Substitutions in a minibinder against a Paenibacillus C40 family peptidase

The target is a C40 family peptidase from Paenibacillus, possibly a single domain of the protein.

Target sequence: MWLQSFQHQTFDCSDFVRQAFKDGAELILPGNSRTQATYVKKNGKTSTDWRDLKPGDIMFFMSYKGSKRANYSGIDKSAARISHNGIYLGNGKILHTYSEKSGGVRIDNIEDKHWEYRFVFGGSVL

Starting binder sequence: DESERRKRILALIELIGTFFENASGDPGGKEVAIEALSALLEIVRDDPELRRPVQKLRRRIRRR

Folding the sequences together gives this model.
Amino acid sequence: MWLQSFQHQTFDCSDFVRQAFKDGAELILPGNSRTQATYVKKNGKTSTDWRDLKPGDIMFFMSYKGSKRANYSGIDKSAARISHNGIYLGNGKILHTYSEKSGGVRIDNIEDKHWEYRFVFGGSVL
Amino acid sequence: DESERRKRILALIELIGTFFENASGDPGGKEVAIEALSALLEIVRDDPELRRPVQKLRRRIRRR
Repeated sequence: MWLQSFQHQTFDCSDFVRQAFKDGAELILPGNSRTQATYVKKNGKTSTDWRDLKPGDIMFFMSYKGSKRANYSGIDKSAARISHNGIYLGNGKILHTYSEKSGGVRIDNIEDKHWEYRFVFGGSVL
Repeated sequence: DESERRKRILALIELIGTFFENASGDPGGKEVAIEALSALLEIVRDDPELRRPVQKLRRRIRRR
């Protein structure tokens, strides 16, 4: 039961996304953030601009390298390794599980935060 | 496509409802669910078919 794991130990971000789409859309996604990213690219409805995304799209992020935009200067995001994902709610907000320290599911704003600088691409599987 | 948008939003409503049912008794889970529904409400406020289910679920969660 993924919510029981949420209460007693941290769910992986991709486990949350996988469970959400299984429960909410009867869609089975692969088991980790990298394979989910490959799956979404195969679907063909993606964007590298998070402002193009729609509610329910899956967002994919590279690893944290600092809180400032300059920390990501010179990085080729098309080659970046995916390390995190979540569900876009719209209006610049993401629903996700963020590390074991966060203790579970949370909502974060994307704009002018490290989430914006780490954003690689997102897209629809529906 | 409007049909795909409605389908995605209904799935998000279902996900949030399921999350709250399974996190009953956890104040953090209730707070996140209300916050997620409030964010969705801003997006669907001009669409009664989507607005009403969001409002109904948010009221139900607040009462618990």

All structures and binding changes described here are computed predictions for each variant, and none is measured.

1. The first variant is V32->L, in the binder's second helix, where valine rests against target strand residues V105 and R106. The substitution is predicted to impair binding. Leucine keeps those neighbours and also reaches I107, so a wider reach is not enough. Valine is compact and branches close to the backbone, a shape that may fit this strand better. The starting design remains the incumbent, the best design so far.

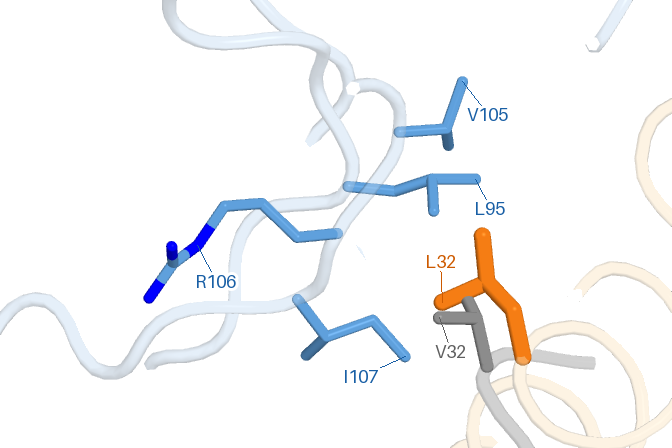
V32->L beside target L95, V105, R106 and I107, with the old side chain gray, the new one orange and target residues blue. These views use one predicted model apiece and draw its polar contacts as dashes; the text counts only contacts that most of the models share.

2. V32->M replaces the same valine, lying against target V105 and R106, with a longer, unbranched side chain. This is predicted to be very harmful. Methionine touches the same residues, so the contacts alone do not explain the loss. A flexible chain may be costly to hold in a space suited to a short one. Valine stays.

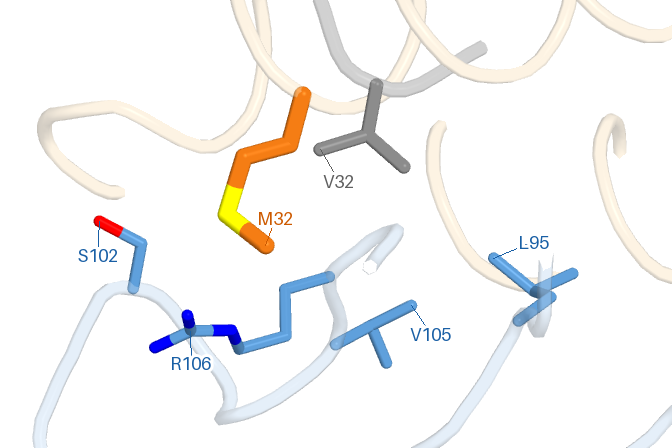
V32->M with target L95, S102, V105 and R106.

3. D26->G removes the side chain of a binder loop residue that only grazes target Q7. The change is predicted to be harmless, though it brings no gain. Glycine makes no lasting contact with the target, which suggests that the aspartate contributes little here. The incumbent keeps D26.

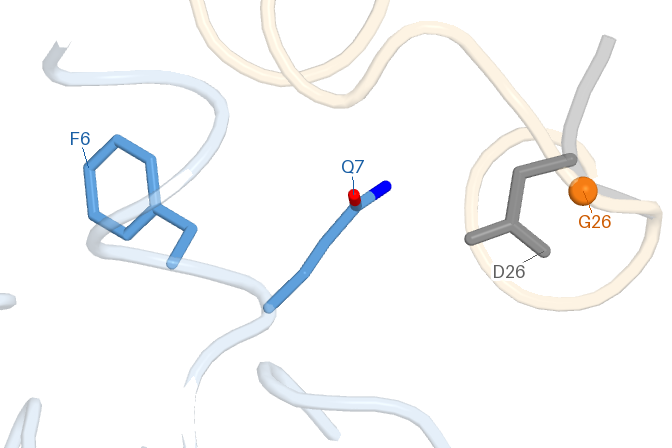
D26->G near target F6 and Q7.

4. A39->I enlarges a second-helix alanine that just brushes target L89 and K93. It is predicted to improve binding. Isoleucine settles against both and extends to I107. It probably fills space that alanine leaves empty between these strand residues, where even lysine offers a nonpolar surface along its carbon chain. This variant becomes the incumbent.

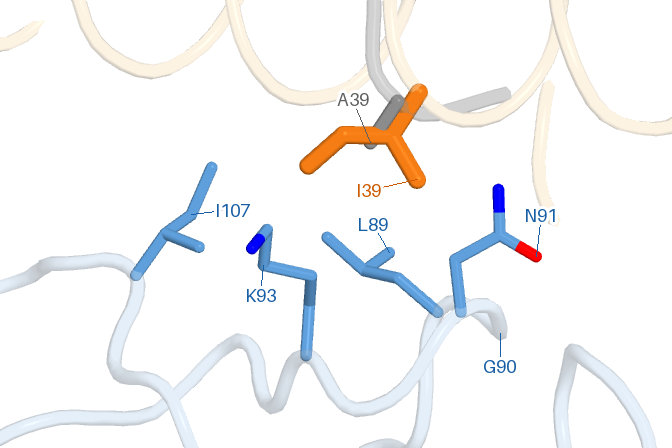
A39->I among target L89, G90, N91, K93 and I107.

5. In the binder's first helix, L12 sits against target P55 and L89, and L12->Y puts an aromatic ring there. The variant is predicted to impair binding. Tyrosine adds target G56, but contacts change along the helix: binder R8 loses P55 and G56, binder T18 gains G24, and binder F19 trades V105 for L3 and F6. The larger ring may push the helix into a less favorable position, and leucine is retained.

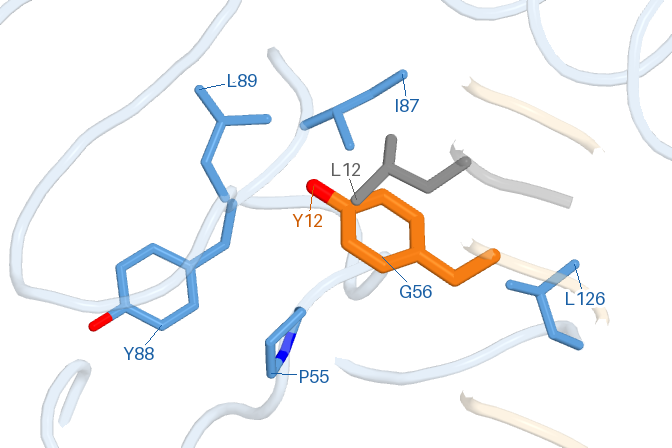
L12->Y with target P55, G56, I87, Y88, L89 and L126.

6. F19->T swaps a first-helix phenylalanine, which leans on target V105, for a small polar residue. Binding is predicted to stay about the same. Threonine makes only glancing contact with target F16 and A20, and binder R8 loses its salt bridge to D57 and its hydrogen bond to S124. Neither the ring nor those polar links seem essential in this design. F19 remains in the incumbent.

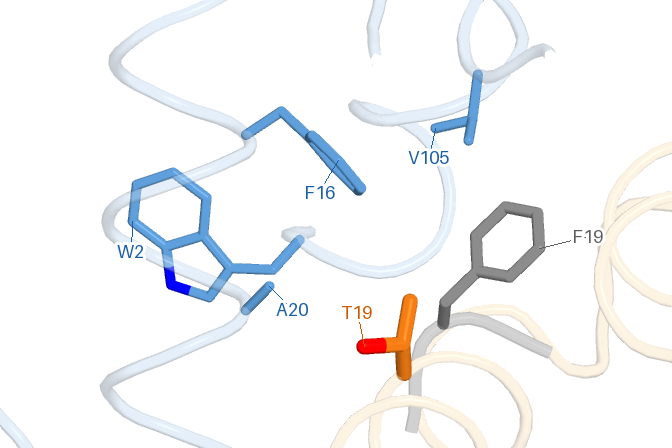
F19->T near target W2, F16, A20 and V105.

7. Further along the first helix, N22 makes only faint contact with target D23. The substitution N22->R is predicted to be helpful. Arginine lies against target Q19 and forms a salt bridge with D23, although binder R8 loses touch with G56. The likely advantage is a side chain with both the length to reach this target helix and the positive charge to pair with its aspartate. R22 joins I39 in the new incumbent.

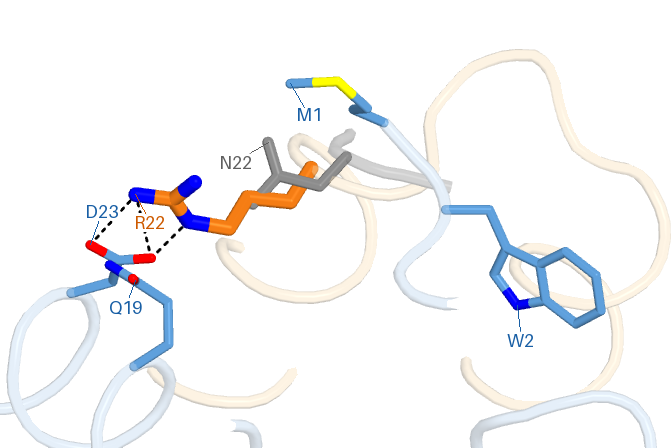
N22->R with target M1, W2, Q19 and D23.

8. I43->V shortens a second-helix residue that touches target P55, G90 and N91. Little change in binding is predicted. Valine retains only G90, so the contacts with the loop residues P55 and N91 appear to be worth little at this position. The incumbent is unchanged.

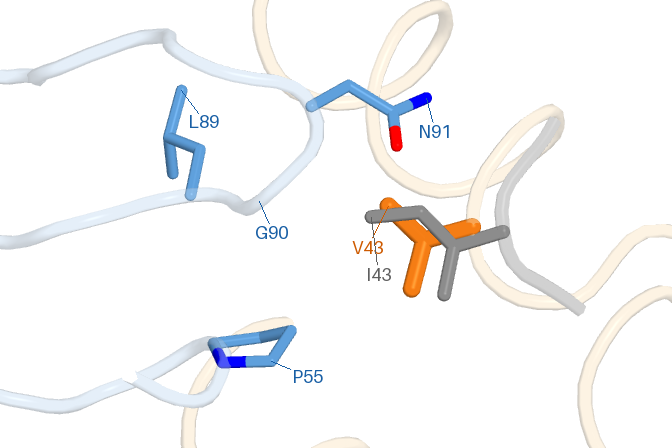
I43->V beside target P55, L89, G90 and N91.

9. Binder A36, in the second helix between V32 and I39, lightly touches target L89 and I107. A36->F is predicted to impair binding severely. The ring meets L89, but the binder shifts on the target, and its first helix loses contacts: I9 with P55, T18 with D23, and R22 with Q19. The gap beside alanine is probably too small for a ring, so light contact need not mean spare room. Alanine stays.

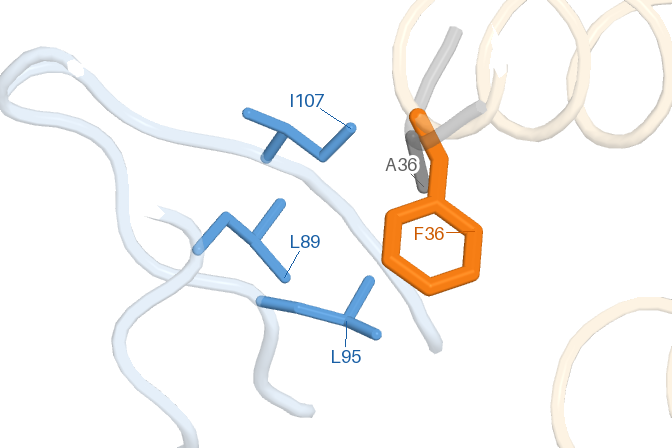
A36->F with target L89, L95 and I107.

10. D26->P returns to the binder's loop, where the incumbent's aspartate now hydrogen-bonds to target S5. This substitution is predicted to be harmful. Proline touches target G103 instead, while binder I9 loses P55 and binder R22 loses Q19. Since glycine was tolerated earlier, the missing aspartate is unlikely to be the whole reason. Proline's rigid backbone may reshape the loop and disturb the adjoining helix. D26 is kept.

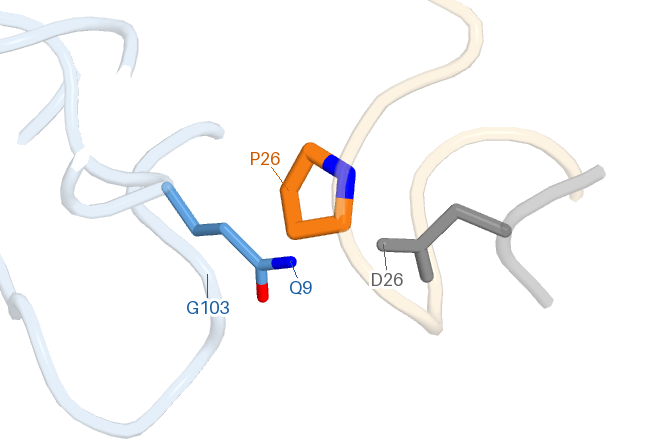
D26->P with target Q9 and G103, the old binder laid onto the new pose.

11. R22->F exchanges the arginine that contacts target Q19 and pairs with D23 for an uncharged ring. The variant is predicted to be strongly harmful. Phenylalanine finds target W2 but gives up both polar partners, and binder I9 loses P55. Together with the asparagine comparison, this suggests that arginine's charge and reach matter more than bulk. The incumbent keeps R22.

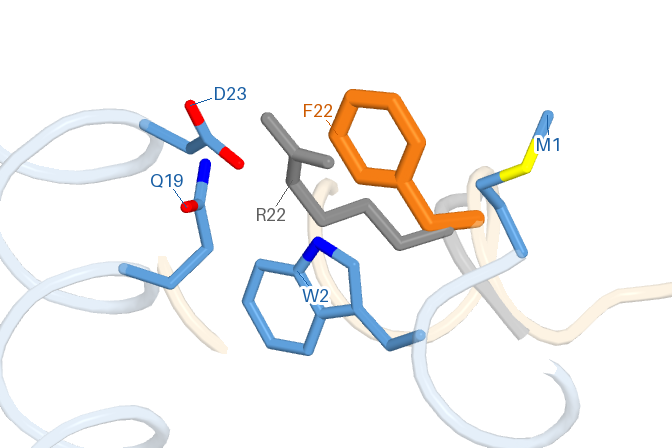
R22->F with target M1, W2, Q19 and D23.

12. V32->A trims the binder valine, which in the incumbent spans target V105, R106 and I107. It is predicted to impair binding. Alanine reaches only V105 and probably leaves part of the strand uncovered. Leucine and methionine also fared worse, so the position seems to need a close match in size and shape. Valine stays.

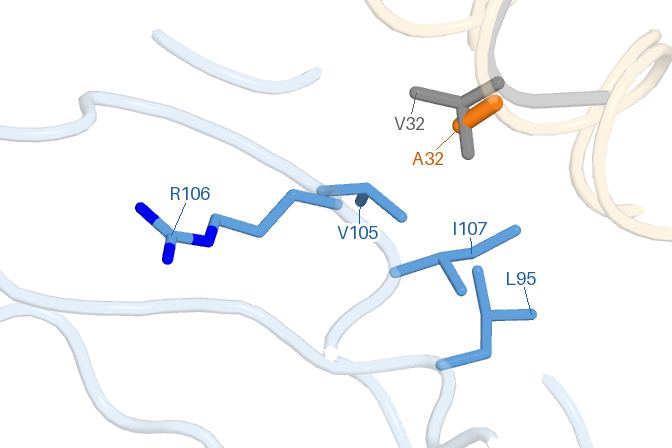
V32->A beside target L95, V105, R106 and I107.

13. Binder L15, in the first helix, contacts target A20 and I87. L15->M is predicted to improve binding. Methionine keeps A20 and exchanges I87 for F21. It is close to leucine in volume, but its slender, flexible chain may follow this nonpolar surface better, and sulfur often sits well against aromatic rings. The variant becomes the incumbent, carrying M15, R22 and I39.

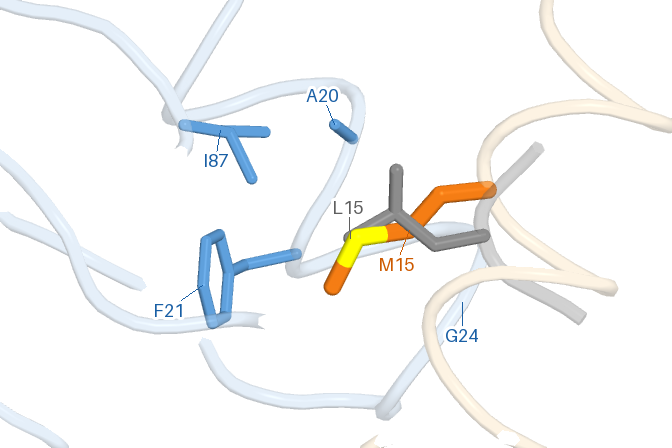
L15->M among target A20, F21, G24 and I87.

14. T18->R places an arginine in the first helix where threonine touches target D23. The substitution is predicted to be neutral. Arginine keeps the contact and forms a salt bridge with D23. Binder R22 already pairs with that aspartate, so another positive charge may have little to add. T18 is retained.

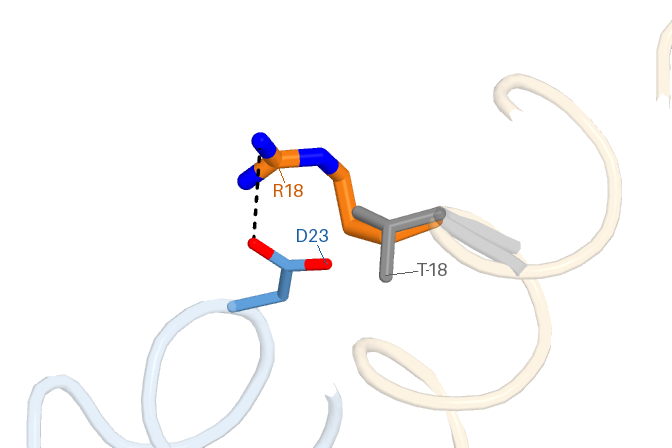
T18->R next to target D23.

15. I43->Q puts a polar side chain in place of the binder isoleucine beside target P55, G90 and N91. It is predicted to leave binding essentially unchanged. Glutamine keeps G90 and N91 and hydrogen-bonds to the backbone of target L89. Binder L12 and A36 also gain contact with L89, while L12 loses G56. These gains and losses may cancel, or, as valine suggested, the position may simply be permissive. I43 stays.

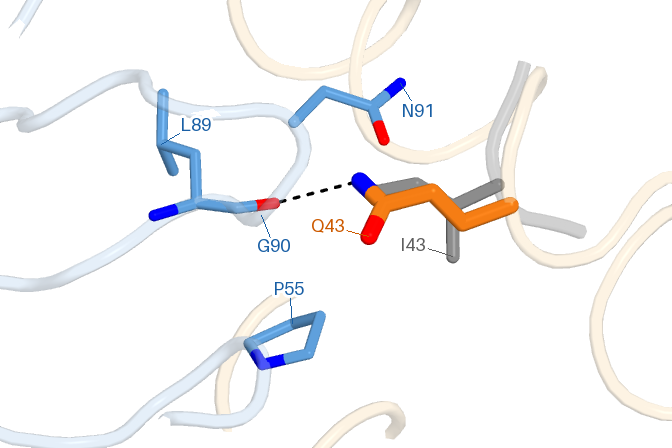
I43->Q beside target P55, L89, G90 and N91.

16. T18->V replaces the hydroxyl of the binder threonine next to target D23 with a methyl group. This is predicted to be harmless, with no clear benefit. Valine touches D23 just as threonine does. With polar, charged and nonpolar residues performing alike, side-chain chemistry seems to matter little here, and the incumbent stands.

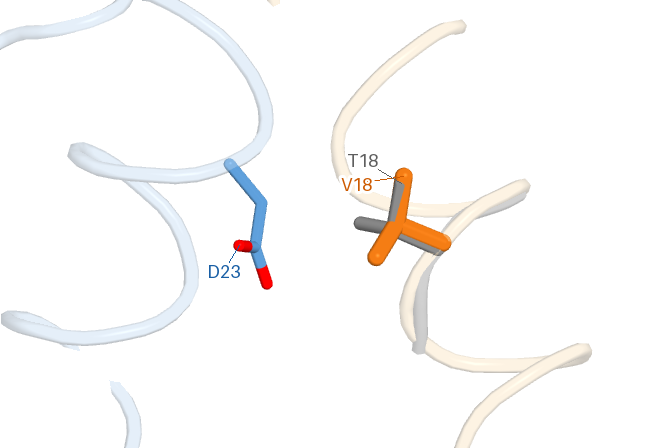
T18->V next to target D23.

17. A36->Y brings a hydroxyl-bearing ring to the binder alanine that skims target L89 and I107. The substitution is predicted to impair binding greatly. Tyrosine contacts L89 and L95, but binder I9 loses P55, V32 loses V105 and I43 loses N91. As with phenylalanine, the ring probably acts as a wedge that lifts other residues from their partners. A36 is kept.

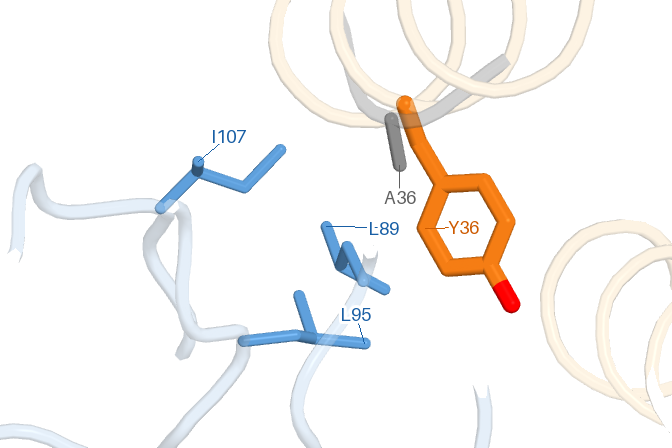
A36->Y with target L89, L95 and I107.

18. M15->W installs the largest side chain where the binder's methionine rests against target A20 and F21. It is predicted to be very harmful. Tryptophan keeps A20 and reaches F16 and L95, but it loses F21, and binder I9 loses P55. A site that accommodates leucine and favors methionine may have no good fit for a broad, rigid ring system. Methionine stays.

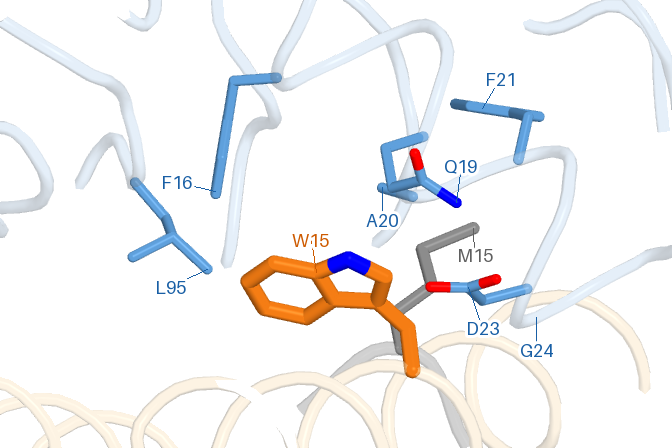
M15->W among target F16, Q19, A20, F21, D23, G24 and L95.

19. I39->V removes a methyl group from the binder isoleucine that contacts target L89, K93 and I107. Binding is predicted to remain about the same. Valine holds L89 and K93 without reaching I107. The earlier gain over alanine therefore probably comes mostly from covering L89 and K93, which either branched residue can do. The incumbent keeps I39.

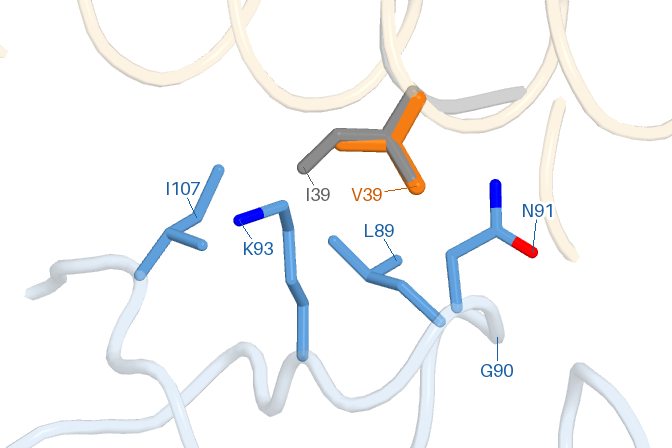
I39->V among target L89, G90, N91, K93 and I107.

The best design overall carries L15->M + N22->R + A39->I. It is predicted to bind much better than the starting design, and its interface is modelled with confidence.

Final binder sequence: DESERRKRILALIEMIGTFFERASGDPGGKEVAIEALSILLEIVRDDPELRRPVQKLRRRIRRR

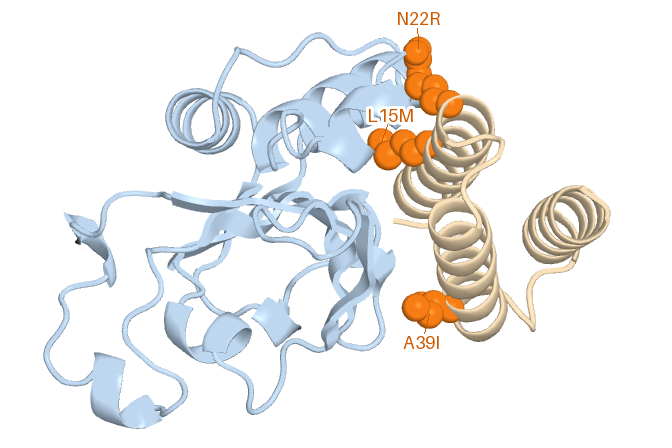
The whole final complex, with the target pale blue, the binder pale orange and the side chains that differ from the start as orange spheres.

On the binder's first helix, the predictions favor a flexible nonpolar residue at position 15, with methionine against target A20 and F21, and a long, positively charged one at position 22, with arginine against Q19 and D23. Leucine is preferred to tyrosine at position 12, beside target P55. Binder R8 also contacts target K54, P55 and L126 and pairs with D57, but no substitution tests its importance.

On the second helix, they favor compact nonpolar side chains matched to the target's strands: valine at position 32 against V105, R106 and I107, alanine at 36, and isoleucine or valine at 39 against L89 and K93. Binder positions 18, 19 and 43 tolerate the substitutions tried, and a new salt bridge at 18 or a hydrogen bond at 43 brings no predicted gain.

The predictions argue against aromatic rings at binder positions 12, 15, 22 and 36, against lengthening or trimming V32, and against proline at loop position 26. Overall, they favor side chains that fill the available space without displacing their neighbours, together with a well-placed positive charge at target D23.